# Shaping a nanobody against a TnsA endonuclease domain

A tryptophan, its broad indole ring projecting from a helix, marked the site studied here on a TnsA endonuclease N-terminal domain-containing protein. The binder was a nanobody, numbered sequentially along its chain rather than by an antibody scheme.

Target sequence: MRDPAAARQGVGGVNAAEGPGGLMEGEAVPKAGQGVVVLYREPYGPVRLRSAAGLRGVALEEFGPVSEPVPYRGRKGIITYWPVATREQTVVCGSLRQWRLAIELDFEPAWAAFSAGPVELRWRAGGRLRRWRPDFVARTAEGEREVLVLKPPRQESLPAVRLEVLQEVAQAAGWRVRQVREPSGLRARNLGWLAGYRFAVGDEEGLGRALLEAFRAPTGLRAGVAASGLDELTGLDLAYRMLWQRRLLFDAAYPLLPDAVAWTA

Starting nanobody: QVQLQESGGGLVQPGGSLRLSCAASGSTFSIIRMGWYRQAPGKQRELVAAIYPFGDTIYADSVKGRFTISRDNAKNTVYLQMNSLKPEDTAVYYCTAKTMFSPYNYWGQGTQVTVSS

Co-folded model of the target and the binder:
């Protein structure tokens, strides 16, 4: 993974108050014996360097990435800017896997807020500086803060070193650690499709009433749209929008094709 | 963030054929469906055809069997093949697209199709 040109702390009193080293010109690194340090970027503010305990009460799920992803030749992940439907926030995803997870987090009501890559962990191992960004920090609807990490492909868990460092940071910060896989298969297809309809559209209250009536009984999407009197493209756009909103429901065992069956929630 | 450019309109005799093209530029990977609407003078704009990423298509009843919508993903271009044209097909034809990252539908400037004896 490319190490981005990190926003280093080095401005006068900031580096002295907030972490090891002293230079803002690029990189704050832990000194020998210092353990794990963490970096994050405050909204409209500087990068901060903290101990893991310094993360207590910091709403990282509302922050941007600690450093902006930079495209480069040979990069395997696609950088995707994800405007979240439920908040005025854009989540910056550095890979397709992160993007698929972001869609699921945005869709599921169990998650109140989330951000991709808002914190970077730094530590030394064998004299070498190691750095890593967990995939997401999220807050549940119940108010619990969690760090979510994607399991490596074909592996049941993170490498032991990364998991150990993350567990130490999470314990000090008051986070739960959750290792996850992004949606795949049919679920990924359906969520990826619905995500294109996550934004409000004009007059959806007026037009949506006709659709809610048309779908009182389970009905194919095209048939229900026809019954509503809307032109087929406008009606399907709105029906998919209402499926994203969970105002219409569907059988998740089937792809959301224009003939998929839906009904009013 | 997406720009649409139509081409291929013109004057044609009844029974003739035209192929409209709509080239998309900008953030084209985010397009989740494209379509064609038309508007005749004094009439409301109406759907003609639409195409979804997995190949599903929609056609207005008035054009079924005569018009075919298709896509060239390599060129980010959608085509409307119009056969057996009738005078009532006379209209300005507009390309439209919806993207994953914006609430807005995008529209082209339109291309005139005139079918006259």
């Amino acid at each position: 993974m490319r190490d981005p040109a990190a926003a280093r702390q080095g401005v006068g009193g900031v580096n002295a108050a907030e972490g090891p080293g002293g230079l803002m010109e690029g990189e704050a690194v832990p000194k020998a014996g210092q353990g794990v340090v963490v970096l994050y970027r405050e909204p409209y503010g500087p990068v901060r360097l903290r101990s893991a305990a310094g993360l207590r009460g910091v709403a990282l799920e509302e922050f941007g990435p600690v450093s902006e992803p930079v495209p480069y030749r040979g990069r395997k992940g696609i950088i995707t800017y994800w405007p979240v439907a439920t908040r005025e926030q854009t989540v910056v995803c550095g890979s397709l896997r992160q993007w698929r997870l972001a869609i699921e987090l945005d869709f599921e009501p169990a998650w109140a807020a989330f951000s991709a890559g808002p914190v970077e962990l730094r530590w030394r191992a064998g004299g070498r500086l190691r750095r890593w960004r967990p995939d997401f920090v999220a807050r549940t609807a119940e108010g619990e803060r969690e760090v979510l990490v994607l399991k490596p492909p074909r592996q049941e868990s993170l490498p032991a070193v990364r998991l150990e460092v993350l567990q130490e940071v999470a314990q000090a910060a008051g986070w739960r650690v959750r290792q996850v896989r992004e949606p795949s298969g049919l679920r990924a297809r359906n969520l990826g499709w619905l995500a294109g309809y996550r934004f409000a559209v004009g007059d959806e209250e007026g037009l949506g009433r006709a659709l809610l009536e048309a779908f009182r009984a389970p009905t194919g999407l095209r048939a229900g749209v026809a019954a509503s009197g809307l032109d087929e493209l406008t009606g399907l756009d709105l029906a998919y929008r209402m499926l994203w909103q969970r105002r219409l429901l569907f059988d998740a065992a089937y792809p959301l094709l224009p003939d998929a069956v839906a009904w009013t929630a | 963030q997406v720009q649409l450019q139509e081409s291929g309109g013109g004057l044609v005799q009844p029974g003739g054929s035209l192929r409209l093209s709509c080239a998309a530029s900008g953030s084209t990977f985010s397009i989740i469906r494209m379509g064609w609407y038309r508007q005749a003078p004094g009439k409301q704009r109406e759907l003609v055809a639409a195409i979804y990423p997995f190949g599903d298509t929609i056609y207005a009843d008035s054009v079924k069997g005569r018009f075919t919508i298709s896509r060239d993903n390599a060129k980010n271009t959608v085509y409307l093949q119009m056969n057996s044209l009738k005078p009532e097909d006379t209209a300005v034809y507009y390309c439209t697209a919806k993207t994953m990252f914006s609430p807005y539908n995008y529209w082209g400037q339109g291309t005139q199709v005139t079918v006259s004896s």

All structures, and the direction of every change in binding, came from computation and were not checked by experiment. Each trial mutated the best design so far, the incumbent, and was compared with it. Mutated residues always belonged to the nanobody, and the partners they touched to the target.

## Trial 1: Met100 to Trp

Met100, in CDR3, lay against the target's Trp82, Trp99 and Gly196, with a backbone hydrogen bond to Arg198. Tryptophan was predicted to be deleterious. It kept the bond but packed only on Trp99, perhaps because its double ring was too bulky to settle in.

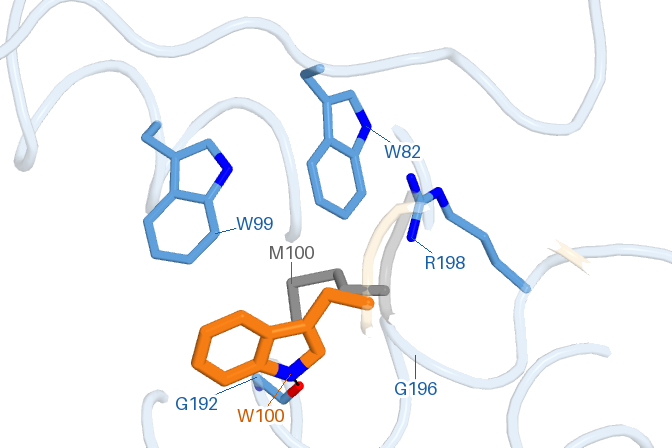
Met100 to Trp near Trp82, Trp99 and Gly196, with the old side chain gray, the new one orange and target residues blue. Each close-up shows one of several predicted models, with close polar atoms joined by dashes; the discussion ignores those that don't recur across predictions.

## Trial 2: Met100 to Phe

The same methionine, among Trp82, Trp99 and Gly196, became phenylalanine. This mutation was predicted to be beneficial and gave a new incumbent. Phe100 retained methionine's contacts and added packing on Ala195 and Arg198. A single flat ring probably filled this aromatic-lined space more completely.

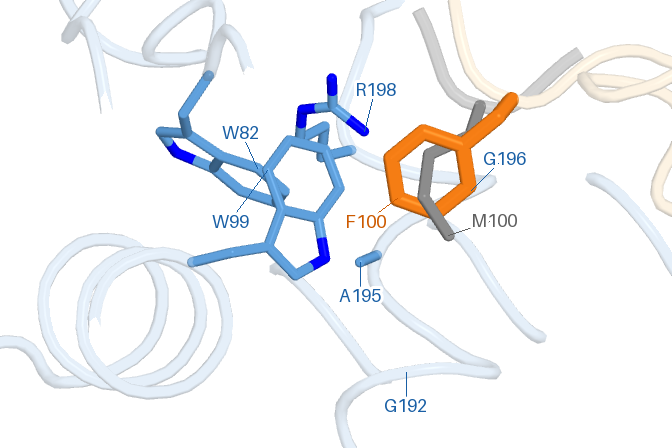
Met100 to Phe beside target Trp82, Trp99, Ala195, Gly196 and Arg198.

## Trial 3: Tyr52 to Asn and Phe100 to His

Tyr52, in CDR2, rested on the target's Trp193 and Pro258, while Phe100 sat against Trp82 and Trp99. The pair was predicted to be strongly deleterious, and no reliable complex emerged. Both mutations put smaller, more polar groups against hydrophobic surfaces, though their effects could not be separated.

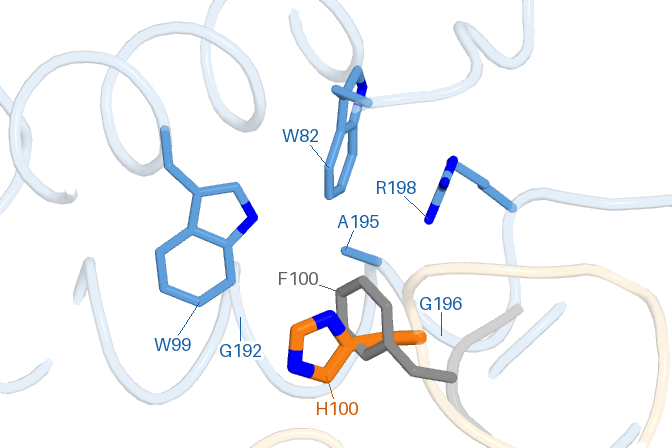
Phe100 to His with target Trp82, Trp99, Ala195 and Gly196.

## Trial 4: Pro53 to Ser

Pro53, in CDR2, had no stable partner in this incumbent. Serine was predicted to be neutral and was not kept. It found no lasting contact either, suggesting that the loop could do without proline's rigidity.

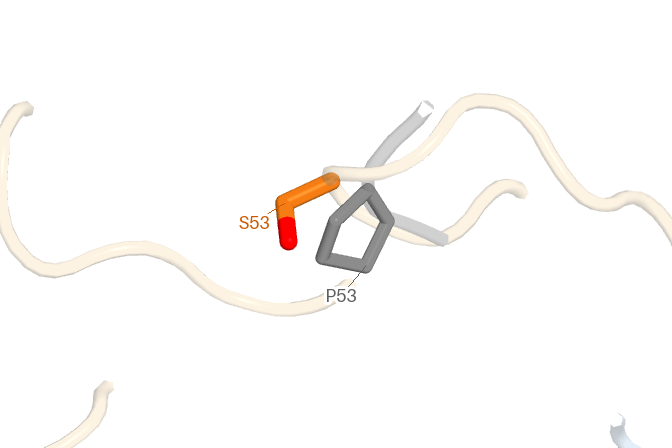
Pro53 to Ser, with no target residue near enough to draw.

## Trial 5: Ile32 to Val and Arg33 to Pro

In CDR1, Ile32 leaned on the target's Gly196 and Tyr197, and Arg33 touched Leu233 and formed a salt bridge with Asp237. The prediction was strongly deleterious, with the binding pose left uncertain. Proline removed the charge and could have distorted the loop, but the shorter valine may also have contributed.

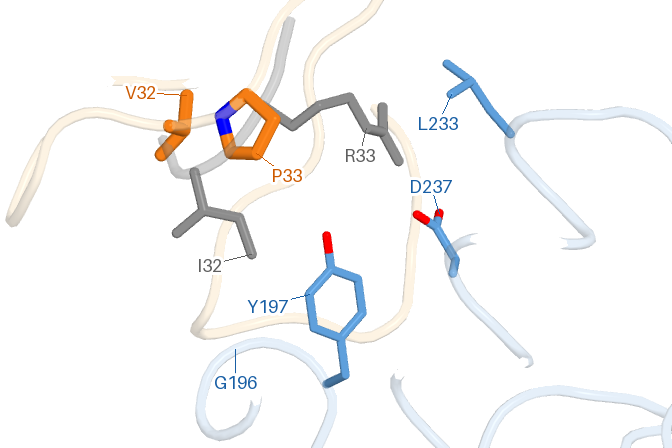
Ile32 to Val and Arg33 to Pro, laid onto the earlier design's pose, near target Gly196, Tyr197, Leu233 and Asp237.

## Trial 6: Phe100 to Leu

Phe100 packed on the target's Trp82, Trp99, Ala195, Gly196 and Arg198. Leucine was predicted to be strongly deleterious. The backbone bond survived, but packing shrank to Ala195. Hydrophobicity alone seemed insufficient: this short, branched side chain apparently lacked the reach of methionine or phenylalanine.

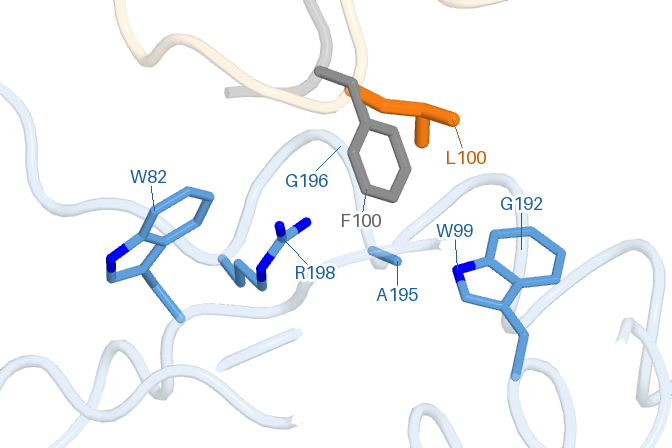
Phe100 to Leu among target Trp82, Trp99, Ala195 and Gly196.

## Trial 7: Asp56 to Asn and Lys98 to Leu

Asp56, in CDR2, only grazed the target's Arg189, Trp193 and Leu257. Lys98, in CDR3, hydrogen-bonded to the Gly196 backbone and lay against Tyr197 and Asp237. Together the mutations were predicted to be strongly deleterious, leaving no dependable pose. Losing lysine's amine near an acidic residue was a plausible cause, but was not tested alone.

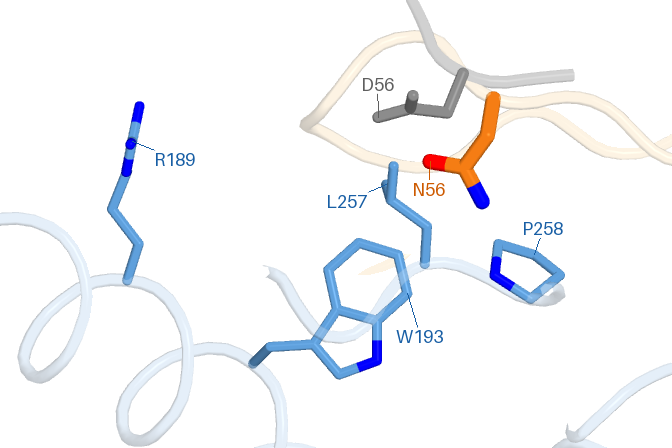
Asp56 to Asn near target Arg189, Trp193, Leu257 and Pro258.

## Trial 8: Pro103 to Phe

Pro103, in CDR3, sat against the target's Phe199. A strongly deleterious effect was predicted for phenylalanine, which left Phe199 for Val201, Leu207, Thr234 and Leu238. These new contacts did not explain the result; proline may have been holding the loop in shape.

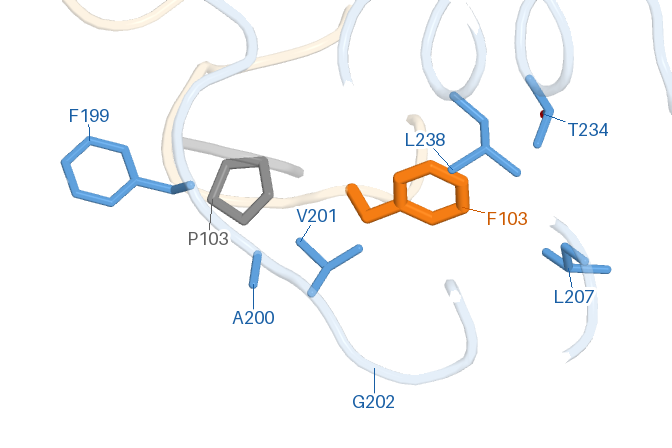
Pro103 to Phe with target Phe199, Val201, Leu207, Thr234 and Leu238.

## Trial 9: Lys98 to Arg

Lys98 bonded to the target's Gly196 backbone and touched Tyr197 and Asp237. Arginine was predicted to be deleterious. It formed a salt bridge with Asp237 but lost the Gly196 bond, and the nanobody's Tyr37 lost a hydrogen bond to the Leu233 backbone. The larger charged group probably fitted less well.

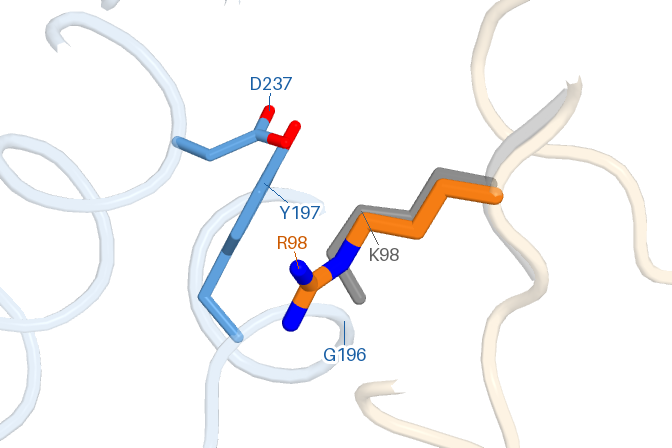
Lys98 to Arg beside target Gly196, Tyr197 and Asp237.

## Trial 10: Thr99 to Tyr

The nanobody's Thr99, in CDR3, merely brushed the target's Gly196. Tyrosine was predicted to be neutral, so the incumbent stayed. Although neighboring Phe100 lost its backbone bond, the tyrosine remained just as peripheral, its ring presumably finding little to cover.

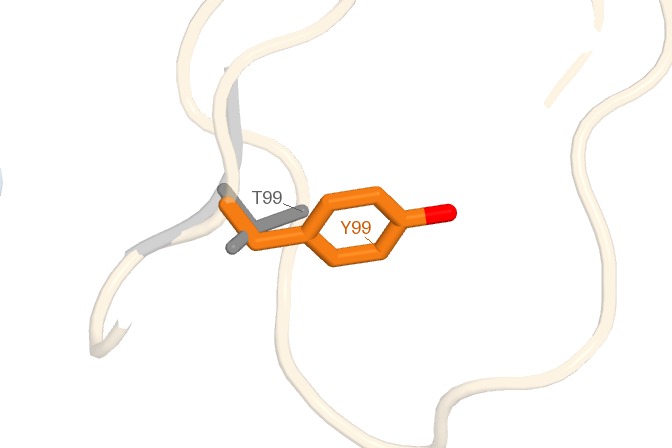
Thr99 to Tyr, with no target residue within drawing range.

## Trial 11: Ala50 to Gly and Asp56 to Ser

In CDR2, Ala50 packed on the target's Leu233, while Asp56 skimmed Arg189, Trp193 and Leu257. This combination was predicted to be beneficial and became the incumbent, with Phe100 retained. Gly50 hardly reached Leu233, but the nanobody's Tyr52 now packed there, and Ser56 took over its contact with Pro258. Framework Tyr37 exchanged its Leu233 backbone bond for one to Thr234. Smaller residues may have let the surfaces settle together, though neither mutation could be credited alone.

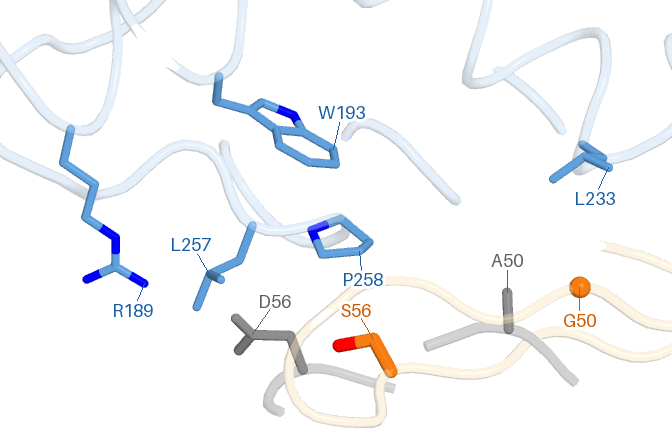
Ala50 to Gly and Asp56 to Ser near target Trp193, Leu233 and Pro258.

## Trial 12: Thr96 to Pro and Phe100 to Leu

Thr96, at the base of CDR3, lightly touched the target's Leu233; Phe100 covered Trp82, Trp99, Ala195 and Gly196. The two mutations were predicted to be strongly deleterious. Pro96 had no steady partner, and Leu100 lost Trp82 and Gly196. Given trial 6, leucine could have sufficed to explain this, although proline may have added strain.

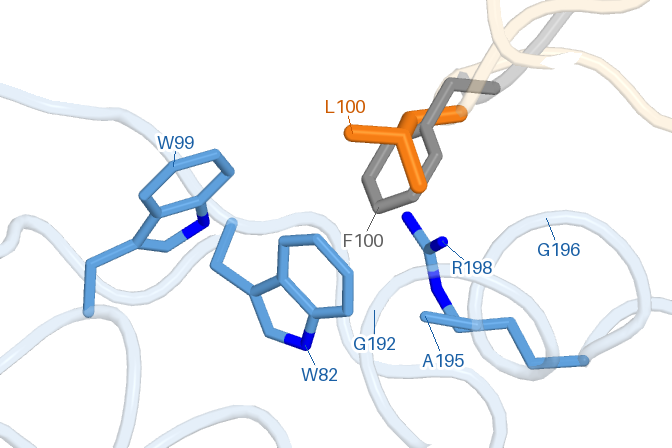
Phe100 to Leu beside target Trp82, Trp99, Ala195 and Gly196.

## Trial 13: Pro53 to Ser

In this incumbent, Pro53 packed on the target's Trp193. The prediction for serine was again neutral, and proline stayed. Ser53 made only glancing contact, while the nanobody's Ile32 picked up Trp193, possibly compensating.

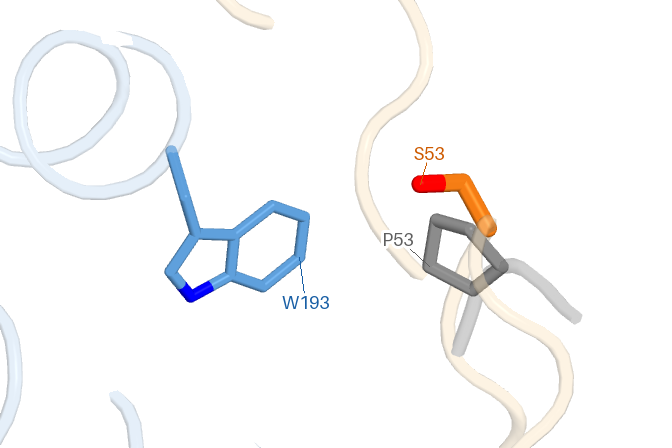
Pro53 to Ser next to target Trp193.

## Trial 14: Arg33 to Lys and Thr57 to Arg

Arg33 lay on the target's Leu233 and paired with Asp237; Thr57, in CDR2, just reached Arg222. These mutations were predicted to be strongly deleterious, and no trustworthy pose resulted. Lysine may have failed to reproduce arginine's geometry, or Arg57 may have been repelled by Arg222.

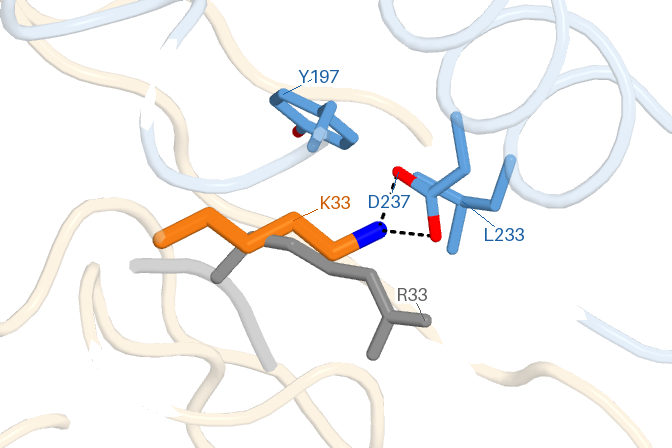
Arg33 to Lys with target Tyr197, Leu233 and Asp237.

## Trial 15: Arg33 to Gln and Ser102 to Pro

Arg33 again started beside the target's Leu233 and Asp237, while Ser102, in CDR3, scarcely met Phe199. Their joint replacement was predicted to be strongly deleterious, and the binder's placement became uncertain. Glutamine could not form the salt bridge, but proline might equally have disturbed CDR3.

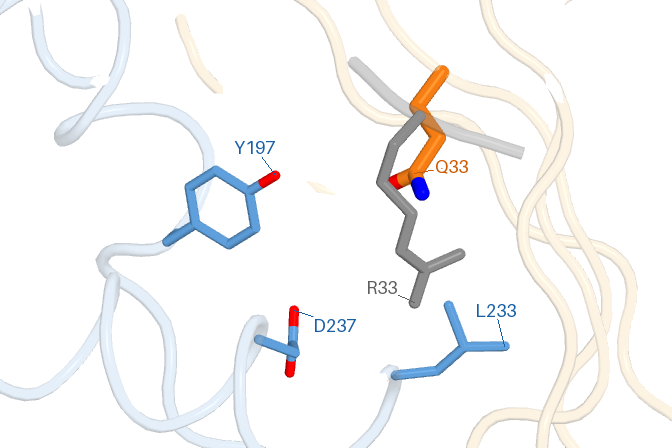
Arg33 to Gln near target Tyr197, Leu233 and Asp237.

## The resulting design

The best design came from trial 11 and carried Ala50 to Gly, Asp56 to Ser and Met100 to Phe. It was predicted to bind better than the starting nanobody, with a confidently modelled interface.

Final nanobody: QVQLQESGGGLVQPGGSLRLSCAASGSTFSIIRMGWYRQAPGKQRELVAGIYPFGSTIYADSVKGRFTISRDNAKNTVYLQMNSLKPEDTAVYYCTAKTFFSPYNYWGQGTQVTVSS

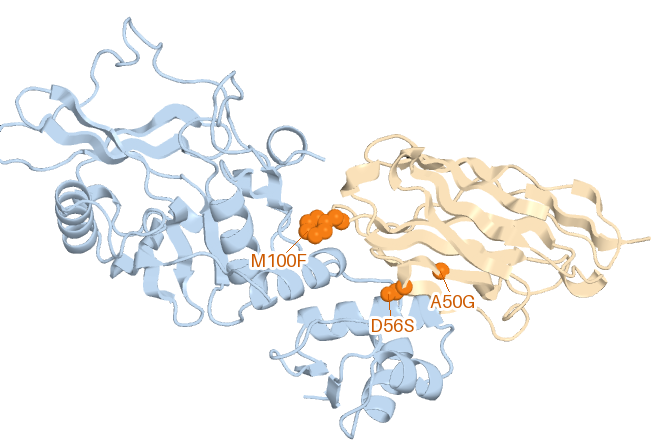
The final complex, target pale blue and nanobody pale orange, with side chains that differ from the start as orange spheres.

## What the target wanted

The clearest predicted preference was for phenylalanine at nanobody position 100, against the target's Trp82, Trp99, Ala195 and Gly196. Methionine came second; bulky tryptophan and especially branched leucine were ones to avoid. The predictions also favored lysine over arginine at 98, beside Tyr197, and proline over phenylalanine at 103, beside Phe199.

The target's Leu233 was surrounded by the nanobody's Arg33, Tyr37, Leu47, Tyr52 and Ile58, with Tyr52 also covering Trp193. The predictions favored small residues at 50 and 56, taken as a pair. They supported keeping Arg33 opposite Asp237, along with hydrophobic Ile32 and aromatic Tyr52, although these were only ever mutated alongside another residue. Positions 53 and 99 tolerated the changes tried, whereas every variant that introduced a proline was predicted to bind far worse.